Target ACR, from Gammaproteobacteria: MNYLLSALFALSFSVVAVEDIQFEKEWIKVGHLELEVELALTTEQRARGLMYRDKVENGMLFIYEEERILSFWMLNTKVPLDIAYIKADWTIEPIQFLYPYDKKGKKSQGPAIGALEMPQGWFKAQGLAAGTKIIRCGKKCD

Starting nanobody: DVQLVESGGGLVQPGGSLRLSCAASESIISKYHMAWYRQGPGEQRELVAVISPDGFTDYADSVKGRFTISRDNAKNMVYLLMSNLRPEDTAVYYCNRLFAGPWGQGTQVTVSS

This is the structural model for those sequences.
């Protein structure tokens, strides 16, 4: 068949949900650190998140248009993650552990504008805690 | 294997309202993230609204502020309240568990003057 490689199942445009959802990348500062993360901006991107990933190398920044109590879950998500909820002033509070496949929501402590999901232990390894500032840089940080 | 049946569609004028219902054959809805999708003529099916087991909701930008998803776990029902309908909301609407298949028949919503 003309499906080139088994790894390229999307050839025939019989698209599975996983391959229909694309995530753009953006540079951010988290405190003094600069890193490139995937962005979840649309409802489909936010709903998918990091589901079905075998590993997470970049992390993901979730952004909502309005502040509210957020609830994040690990439906179909096997990689252990930490989540940093982001207040409207773009500071982190709190950072919480997300256990693989846990369908119970982990809620933000108060209204949040978004969240940053990183591999488990990443924030602690970088010495980052609640109160850390996040800055969106776009294609590069200054 | 749960059967999900959509109902409540119909013909409505622009600016009108409709309430769609999704009935489950078994009491599984309380455990799952439930979603409404829609598919317009010649278009791919798109996610419109999602509700988590704990009641967290999220919406496509095109319907935010106009549509409200809700659930009644005691009745095994999921609802989509659609307000201020526009011609571009014309589609077959489907209810399902988030990122699951197979799909039911859906319910047709037509918005036209």
């Amino acid at each position: 068949m003309n499906y080139l490689l088994s790894a390229l199942f999307a050839l025939s445009f019989s698209v599975v949900a996983v391959e229909d959802i694309q995530f753009e990348k953006e540079w951010i500062k988290v405190g003094h650190l600069e890193l490139e993360v995937e962005l979840a901006l649309t409802t489909e991107q936010r709903a998918r998140g990091l589901m079905y990933r075998d590993k997470v190398e970049n992390g993901m920044l979730f952004i909502y248009e309005e502040e509210r109590i957020l609830s994040f879950w690990m439906l179909n998500t096997k990689v252990p993650l930490d989540i940093a909820y982001i207040k409207a002033d773009w500071t982190i509070e709190p950072i919480q552990f997300l256990y693989p496949y846990d369908k119970k929501g982990k809620k933000s402590q108060g209204p949040a504008i978004g969240a940053l999901e990183m591999p488990q232990g990443w924030f602690k390894a970088q010495g980052l805690a609640a109160g850390t500032k996040i800055i969106r840089c776009g294609k590069k940080c200054d | 294997d749960v059967q999900l049946v959509e109902s409540g569609g119909g013909l409505v004028q622009p600016g009108g309202s409709l309430r769609l219902s999704c009935a489950a054959s078994e009491s599984i809805i309380s455990k799952y993230h439930m979603a409404w999708y829609r598919q317009g003529p010649g278009e791919q099916r798109e996610l419109v609204a999602v509700i988590s087991p704990d009641g967290f909701t999220d919406y496509a930008d095109s319907v935010k502020g106009r549509f409200t998803i809700s659930r009644d776990n005691a009745k095994n029902m999921v609802y989509l309240l659609m307000s201020n309908l526009r011609p571009e909301d014309t589609a077959v609407y489907y209810c399902n568990r988030l990122f699951a298949g197979p799909w039911g028949q859906g319910t047709q919503v037509t918005v036209s003057s």

All structures and binding effects described here are predicted by computation, and none has been measured. Residues are numbered sequentially along each chain, not by an antibody scheme.

The site on the target combines a helical stretch, from Thr43 to Arg48, with the strand residue Tyr64 and loops bearing Met51, Arg68, Trp73, Leu75 and Lys103. Nonpolar surfaces thus lie among positive charges. The starting nanobody meets it mostly through CDR2, with help from CDR1, CDR3 and the framework. Each mutant is made from and compared with the incumbent, the best design so far.

## Mutant 1: Y59F

Y59F, in CDR2, leaves predicted affinity about the same. Binder Tyr59 makes a backbone hydrogen bond to target Thr43, and phenylalanine keeps it. The tyrosine hydroxyl appears dispensable, but the starting design remains the incumbent.

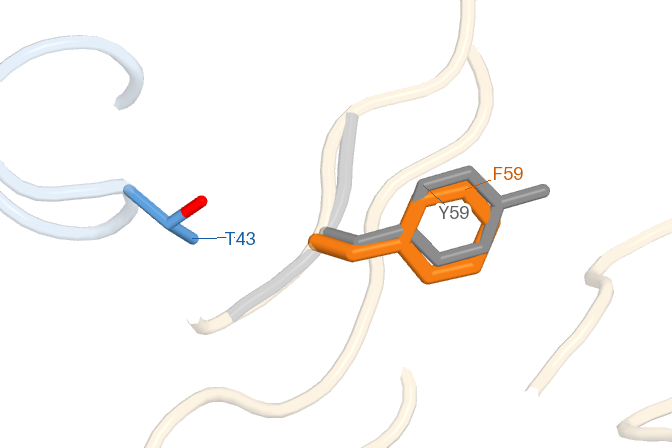
Y59F beside target Thr43, with the old side chain in gray, the new one in orange and the target in blue. These views use one predicted model apiece and draw its polar contacts as dashes; some don't hold up in repeat predictions, and the text doesn't count them.

## Mutant 2: F99Y

F99Y, in CDR3, is expected to reduce affinity. Binder Phe99 rests against target Ala47, Arg48 and Met51, whereas the tyrosine mutant cannot be placed reliably. The added hydroxyl may be hard to accommodate at the tip of a rigid ring.

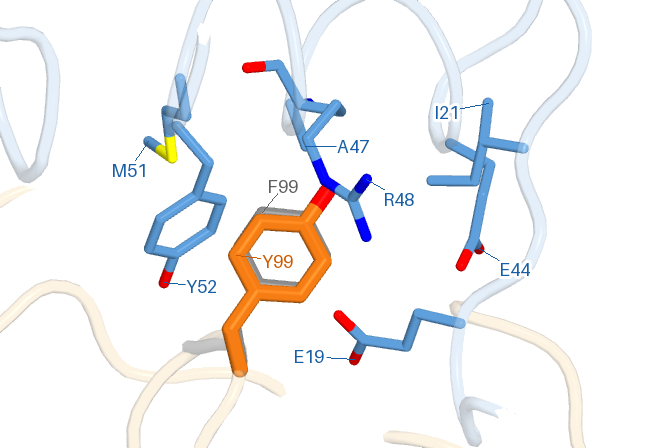
F99Y near target Ala47, Arg48 and Met51.

## Mutant 3: Y59H

Y59H comes out ahead in the prediction and becomes the incumbent. Histidine makes the same backbone hydrogen bond to target Thr43 as tyrosine and phenylalanine, so the contacts do not explain the gain.

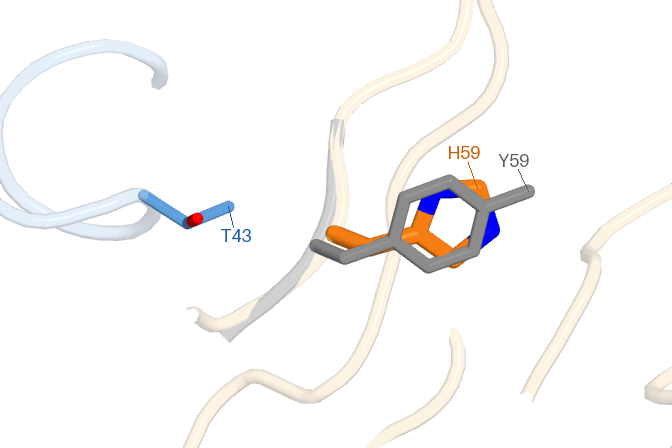
Y59H beside target Thr43.

## Mutant 4: F56N

With F56N, in CDR2, predicted affinity is far lower. The ring of binder Phe56 lies against target Tyr64, Arg68, Leu70, Ser71 and Trp73, and the mutant has no dependable binding geometry. A small polar amide probably cannot cover the same surface.

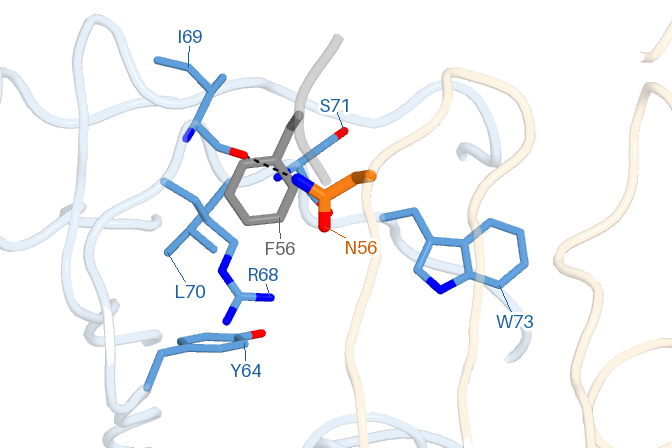
F56N among target Tyr64, Arg68, Leu70 and Trp73.

## Mutant 5: Y32D

Y32D, in CDR1, is expected to enhance affinity and is carried forward with Y59H. Binder Tyr32 only grazes target Lys103, while aspartate forms a salt bridge with it. The gain plausibly comes from exchanging an underused ring for a complementary charge.

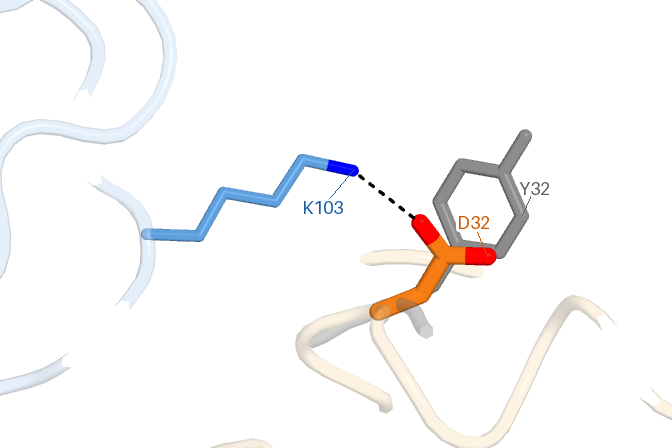
Y32D beside target Lys103.

## Mutant 6: H33I/P53I

H33I/P53I is superior by the score, and both substitutions join the incumbent. In CDR1, Ile33 keeps the histidine's contacts with target Trp73 and Leu75 but gives up Lys103. In CDR2, Ile53 leans on that lysine, which proline scarcely reaches. Binder Phe56 also loses contact with Trp73. Better nonpolar packing is a reasonable explanation, though neither substitution can be credited alone.

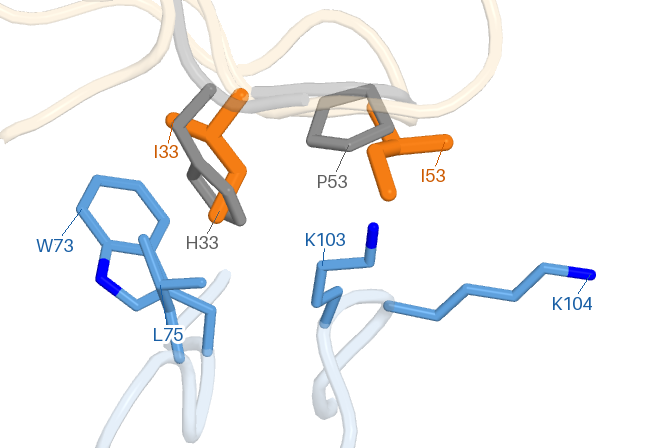
H33I/P53I with target Trp73, Leu75 and Lys103.

## Mutant 7: F99E

F99E comes out roughly level in the prediction, so Phe99 stays. In the incumbent, this ring touches target Ile21, Ala47, Arg48 and Met51. Glutamate loses the first two contacts but keeps Met51, forms a salt bridge with Arg48 and hydrogen-bonds to target Tyr52. The new polar interactions seem to offset the lost packing.

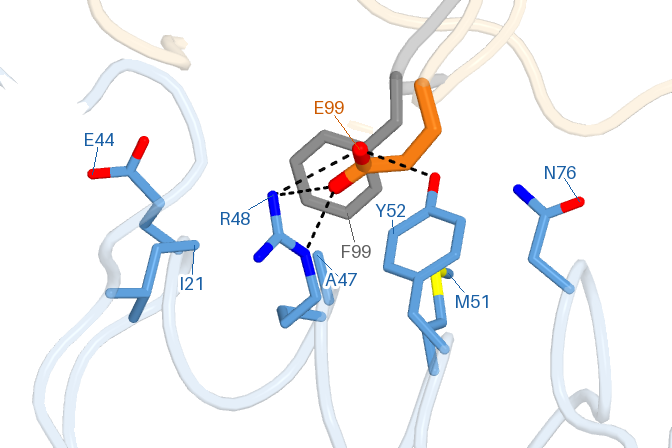
F99E near target Arg48, Met51 and Tyr52.

## Mutant 8: F56G/F99G

F56G/F99G is expected to be a far weaker binder. It removes one ring from the target patch around Tyr64 and another from that around Met51, and no reliable complex emerges. Lost packing and more flexible loops could both contribute, and the effects of the two substitutions cannot be separated.

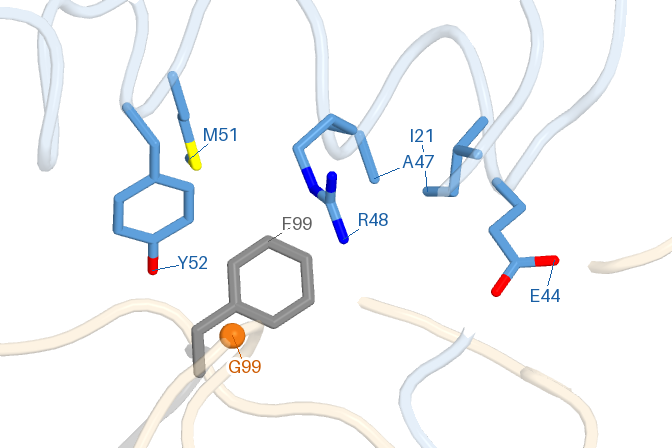
The F99G substitution near target Ile21, Ala47, Arg48 and Met51.

## Mutant 9: D58W

D58W, in CDR2, falls far behind in the prediction. Binder Asp58 touches target Thr43 and forms salt bridges with Arg46 and Arg68. The mutant's placement is uncertain, but a bulky, neutral indole cannot balance either arginine's charge, which probably contributes to the loss.

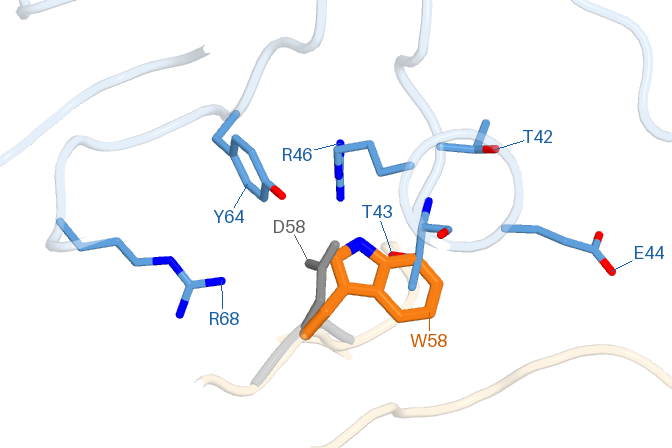
D58W, laid onto the incumbent's pose, near target Thr43, Arg46 and Arg68.

## Mutant 10: F56R

Predicted affinity is much lower for F56R. The phenylalanine's packing against target Tyr64, Arg68, Leu70 and Ser71 gives way to no trustworthy arrangement. Size alone evidently does not replace the ring, and a positive charge may be unwelcome near Arg68.

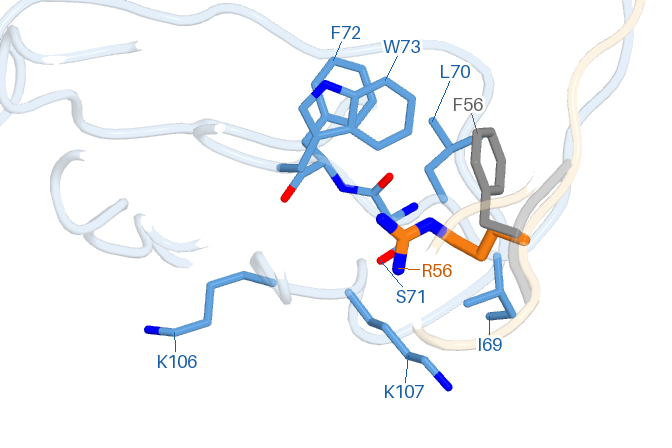
F56R, laid onto the incumbent's pose, near target Leu70, Ser71, Trp73 and Lys107.

## Mutant 11: I33F

I33F is markedly inferior by the score. Phenylalanine retains target Trp73 and Leu75 and adds Lys103, while binder Phe56 regains Trp73. However, binder Lys31 loses its backbone hydrogen bond to Lys103, and binder Val50 and Asp54 lose their packing against target Trp73 and Lys107, respectively. The larger ring seems to make its contacts at its neighbours' expense.

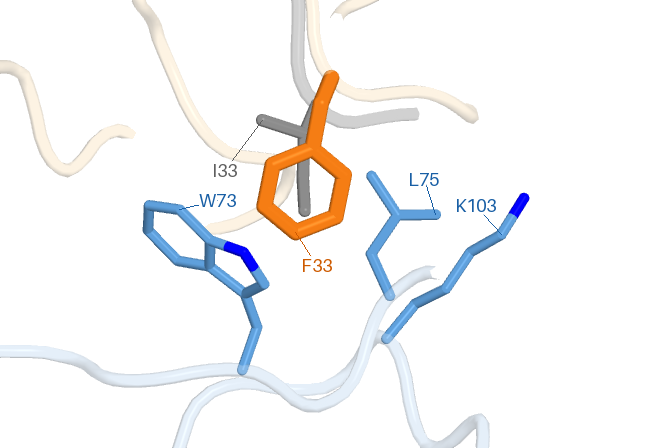
I33F with target Trp73, Leu75 and Lys103.

## Mutant 12: L98W

L98W, in CDR3, is expected to reduce affinity sharply. Binder Leu98 sits against target Ala47, Trp73 and Leu75, spanning helix and loop. With tryptophan, the prediction finds no convincing fit, suggesting that this space is too tight for an indole.

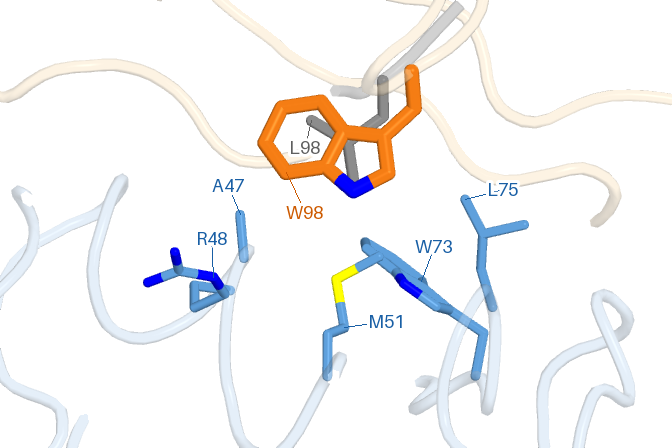
L98W near target Ala47, Trp73 and Leu75.

## Mutant 13: F56Q

F56Q comes out behind in the prediction. Glutamine keeps target Ser71 and reaches Ile69, but loses Tyr64, Arg68 and Leu70. Binder Lys64 also ends up near the like charge of target Arg68. As with asparagine and arginine, a polar side chain appears to be a poor substitute for the ring.

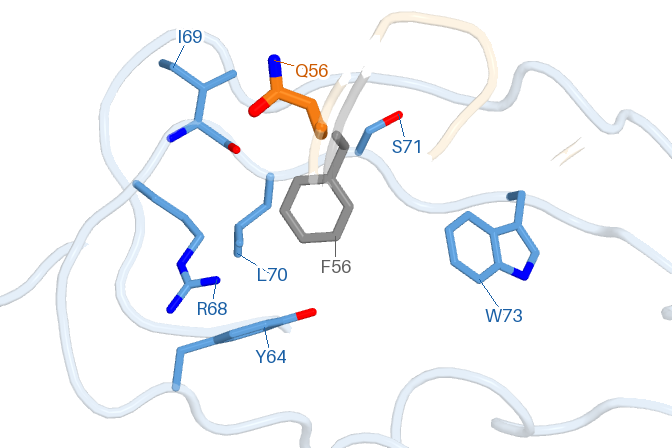
F56Q among target Tyr64, Arg68, Ile69 and Ser71.

## Mutant 14: D58F

D58F is expected to be a much weaker binder. Phenylalanine settles against target Tyr64, Arg68 and Trp73, but the salt bridges to Arg46 and Arg68 vanish. Binder Phe56 shifts from Tyr64 and Arg68 toward target Ile69 and Lys107, and binder Asp54 loses its packing against that lysine. The new contacts apparently cannot repay the lost charge pairing and the rearrangement.

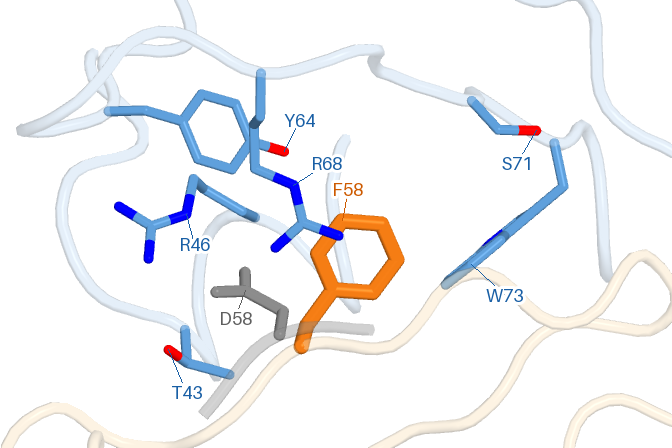
D58F with target Arg46, Tyr64, Arg68 and Trp73.

## Mutant 15: I33L

I33L makes little difference to predicted affinity, and Ile33 is retained. Leucine keeps target Trp73 and Leu75, adds Lys103 and lets binder Phe56 touch Trp73 again. I33F makes the same gains, but leucine spares the neighbouring contacts, which supports the idea that the ring's bulk is the problem.

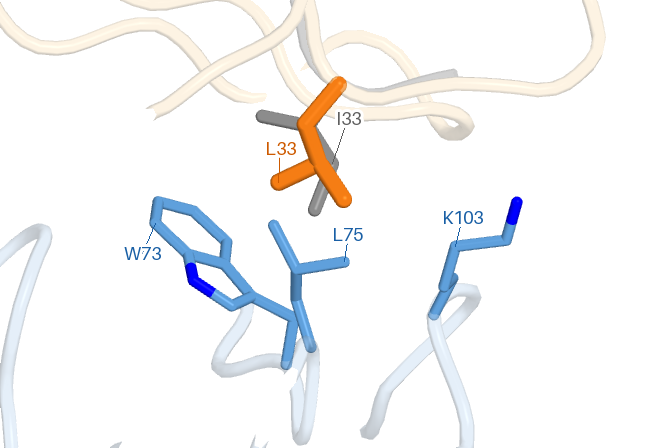
I33L with target Trp73, Leu75 and Lys103.

## Mutant 16: T57W/D58N

T57W/D58N is far inferior by the score. Binder Trp57 preserves threonine's backbone hydrogen bond to target Arg68, while Asn58 offers a hydrogen bond to Arg68 in place of the salt bridges. Binder Asp54 loses its hydrogen bond to target Ser71 and its packing against Lys107. Binder Phe56 trades target Tyr64 for Ile69 and Lys107, and Phe99 picks up target Val18. Loss of charge would fit the other results at position 58, but the tryptophan may share responsibility.

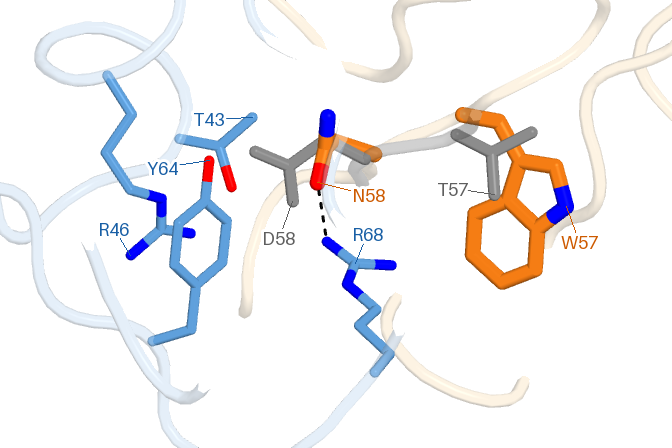
T57W/D58N near target Thr43, Arg46, Tyr64 and Arg68.

## The resulting design

The best design carries Y32D/H33I/P53I/Y59H. Its predicted affinity is far higher than that of the starting nanobody, and its interface is modelled with confidence.

Final sequence: DVQLVESGGGLVQPGGSLRLSCAASESIISKDIMAWYRQGPGEQRELVAVISIDGFTDHADSVKGRFTISRDNAKNMVYLLMSNLRPEDTAVYYCNRLFAGPWGQGTQVTVSS

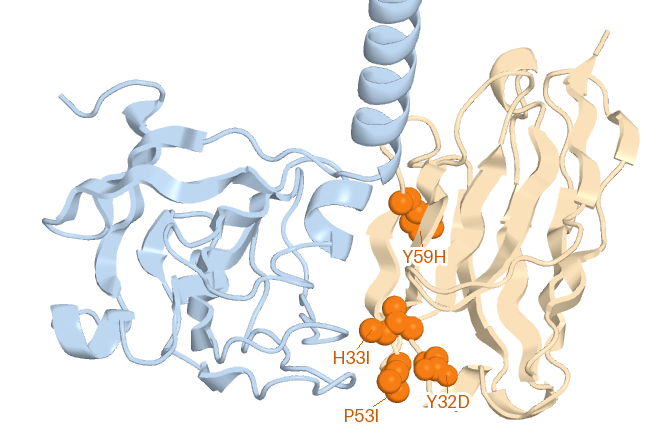
The whole final complex, with the target in pale blue, the binder in pale orange and the substituted side chains as orange spheres.

Against this target, the predictions favor acidic side chains facing the positive charges: binder Asp58 at target Arg46 and Arg68, and Asp32 at Lys103. Binder Asp54 likewise pairs with target Lys107, though no substitution tests it. They also favor closely fitted nonpolar groups: Phe56 on the target's Tyr64 and Leu70, and both Leu98 and an isoleucine or leucine at position 33 on its Trp73 and Leu75. Ile53 is supported only in combination with Ile33.

Binder positions 57 and 59 make backbone hydrogen bonds, with histidine preferred at 59 for reasons that remain unclear. Position 99 accepts phenylalanine or glutamate, but fares worse with tyrosine. The changes the predictions warn against most consistently are a polar replacement for Phe56, loss of the carboxylate at 58, and a bulkier aromatic side chain at 33 or 98.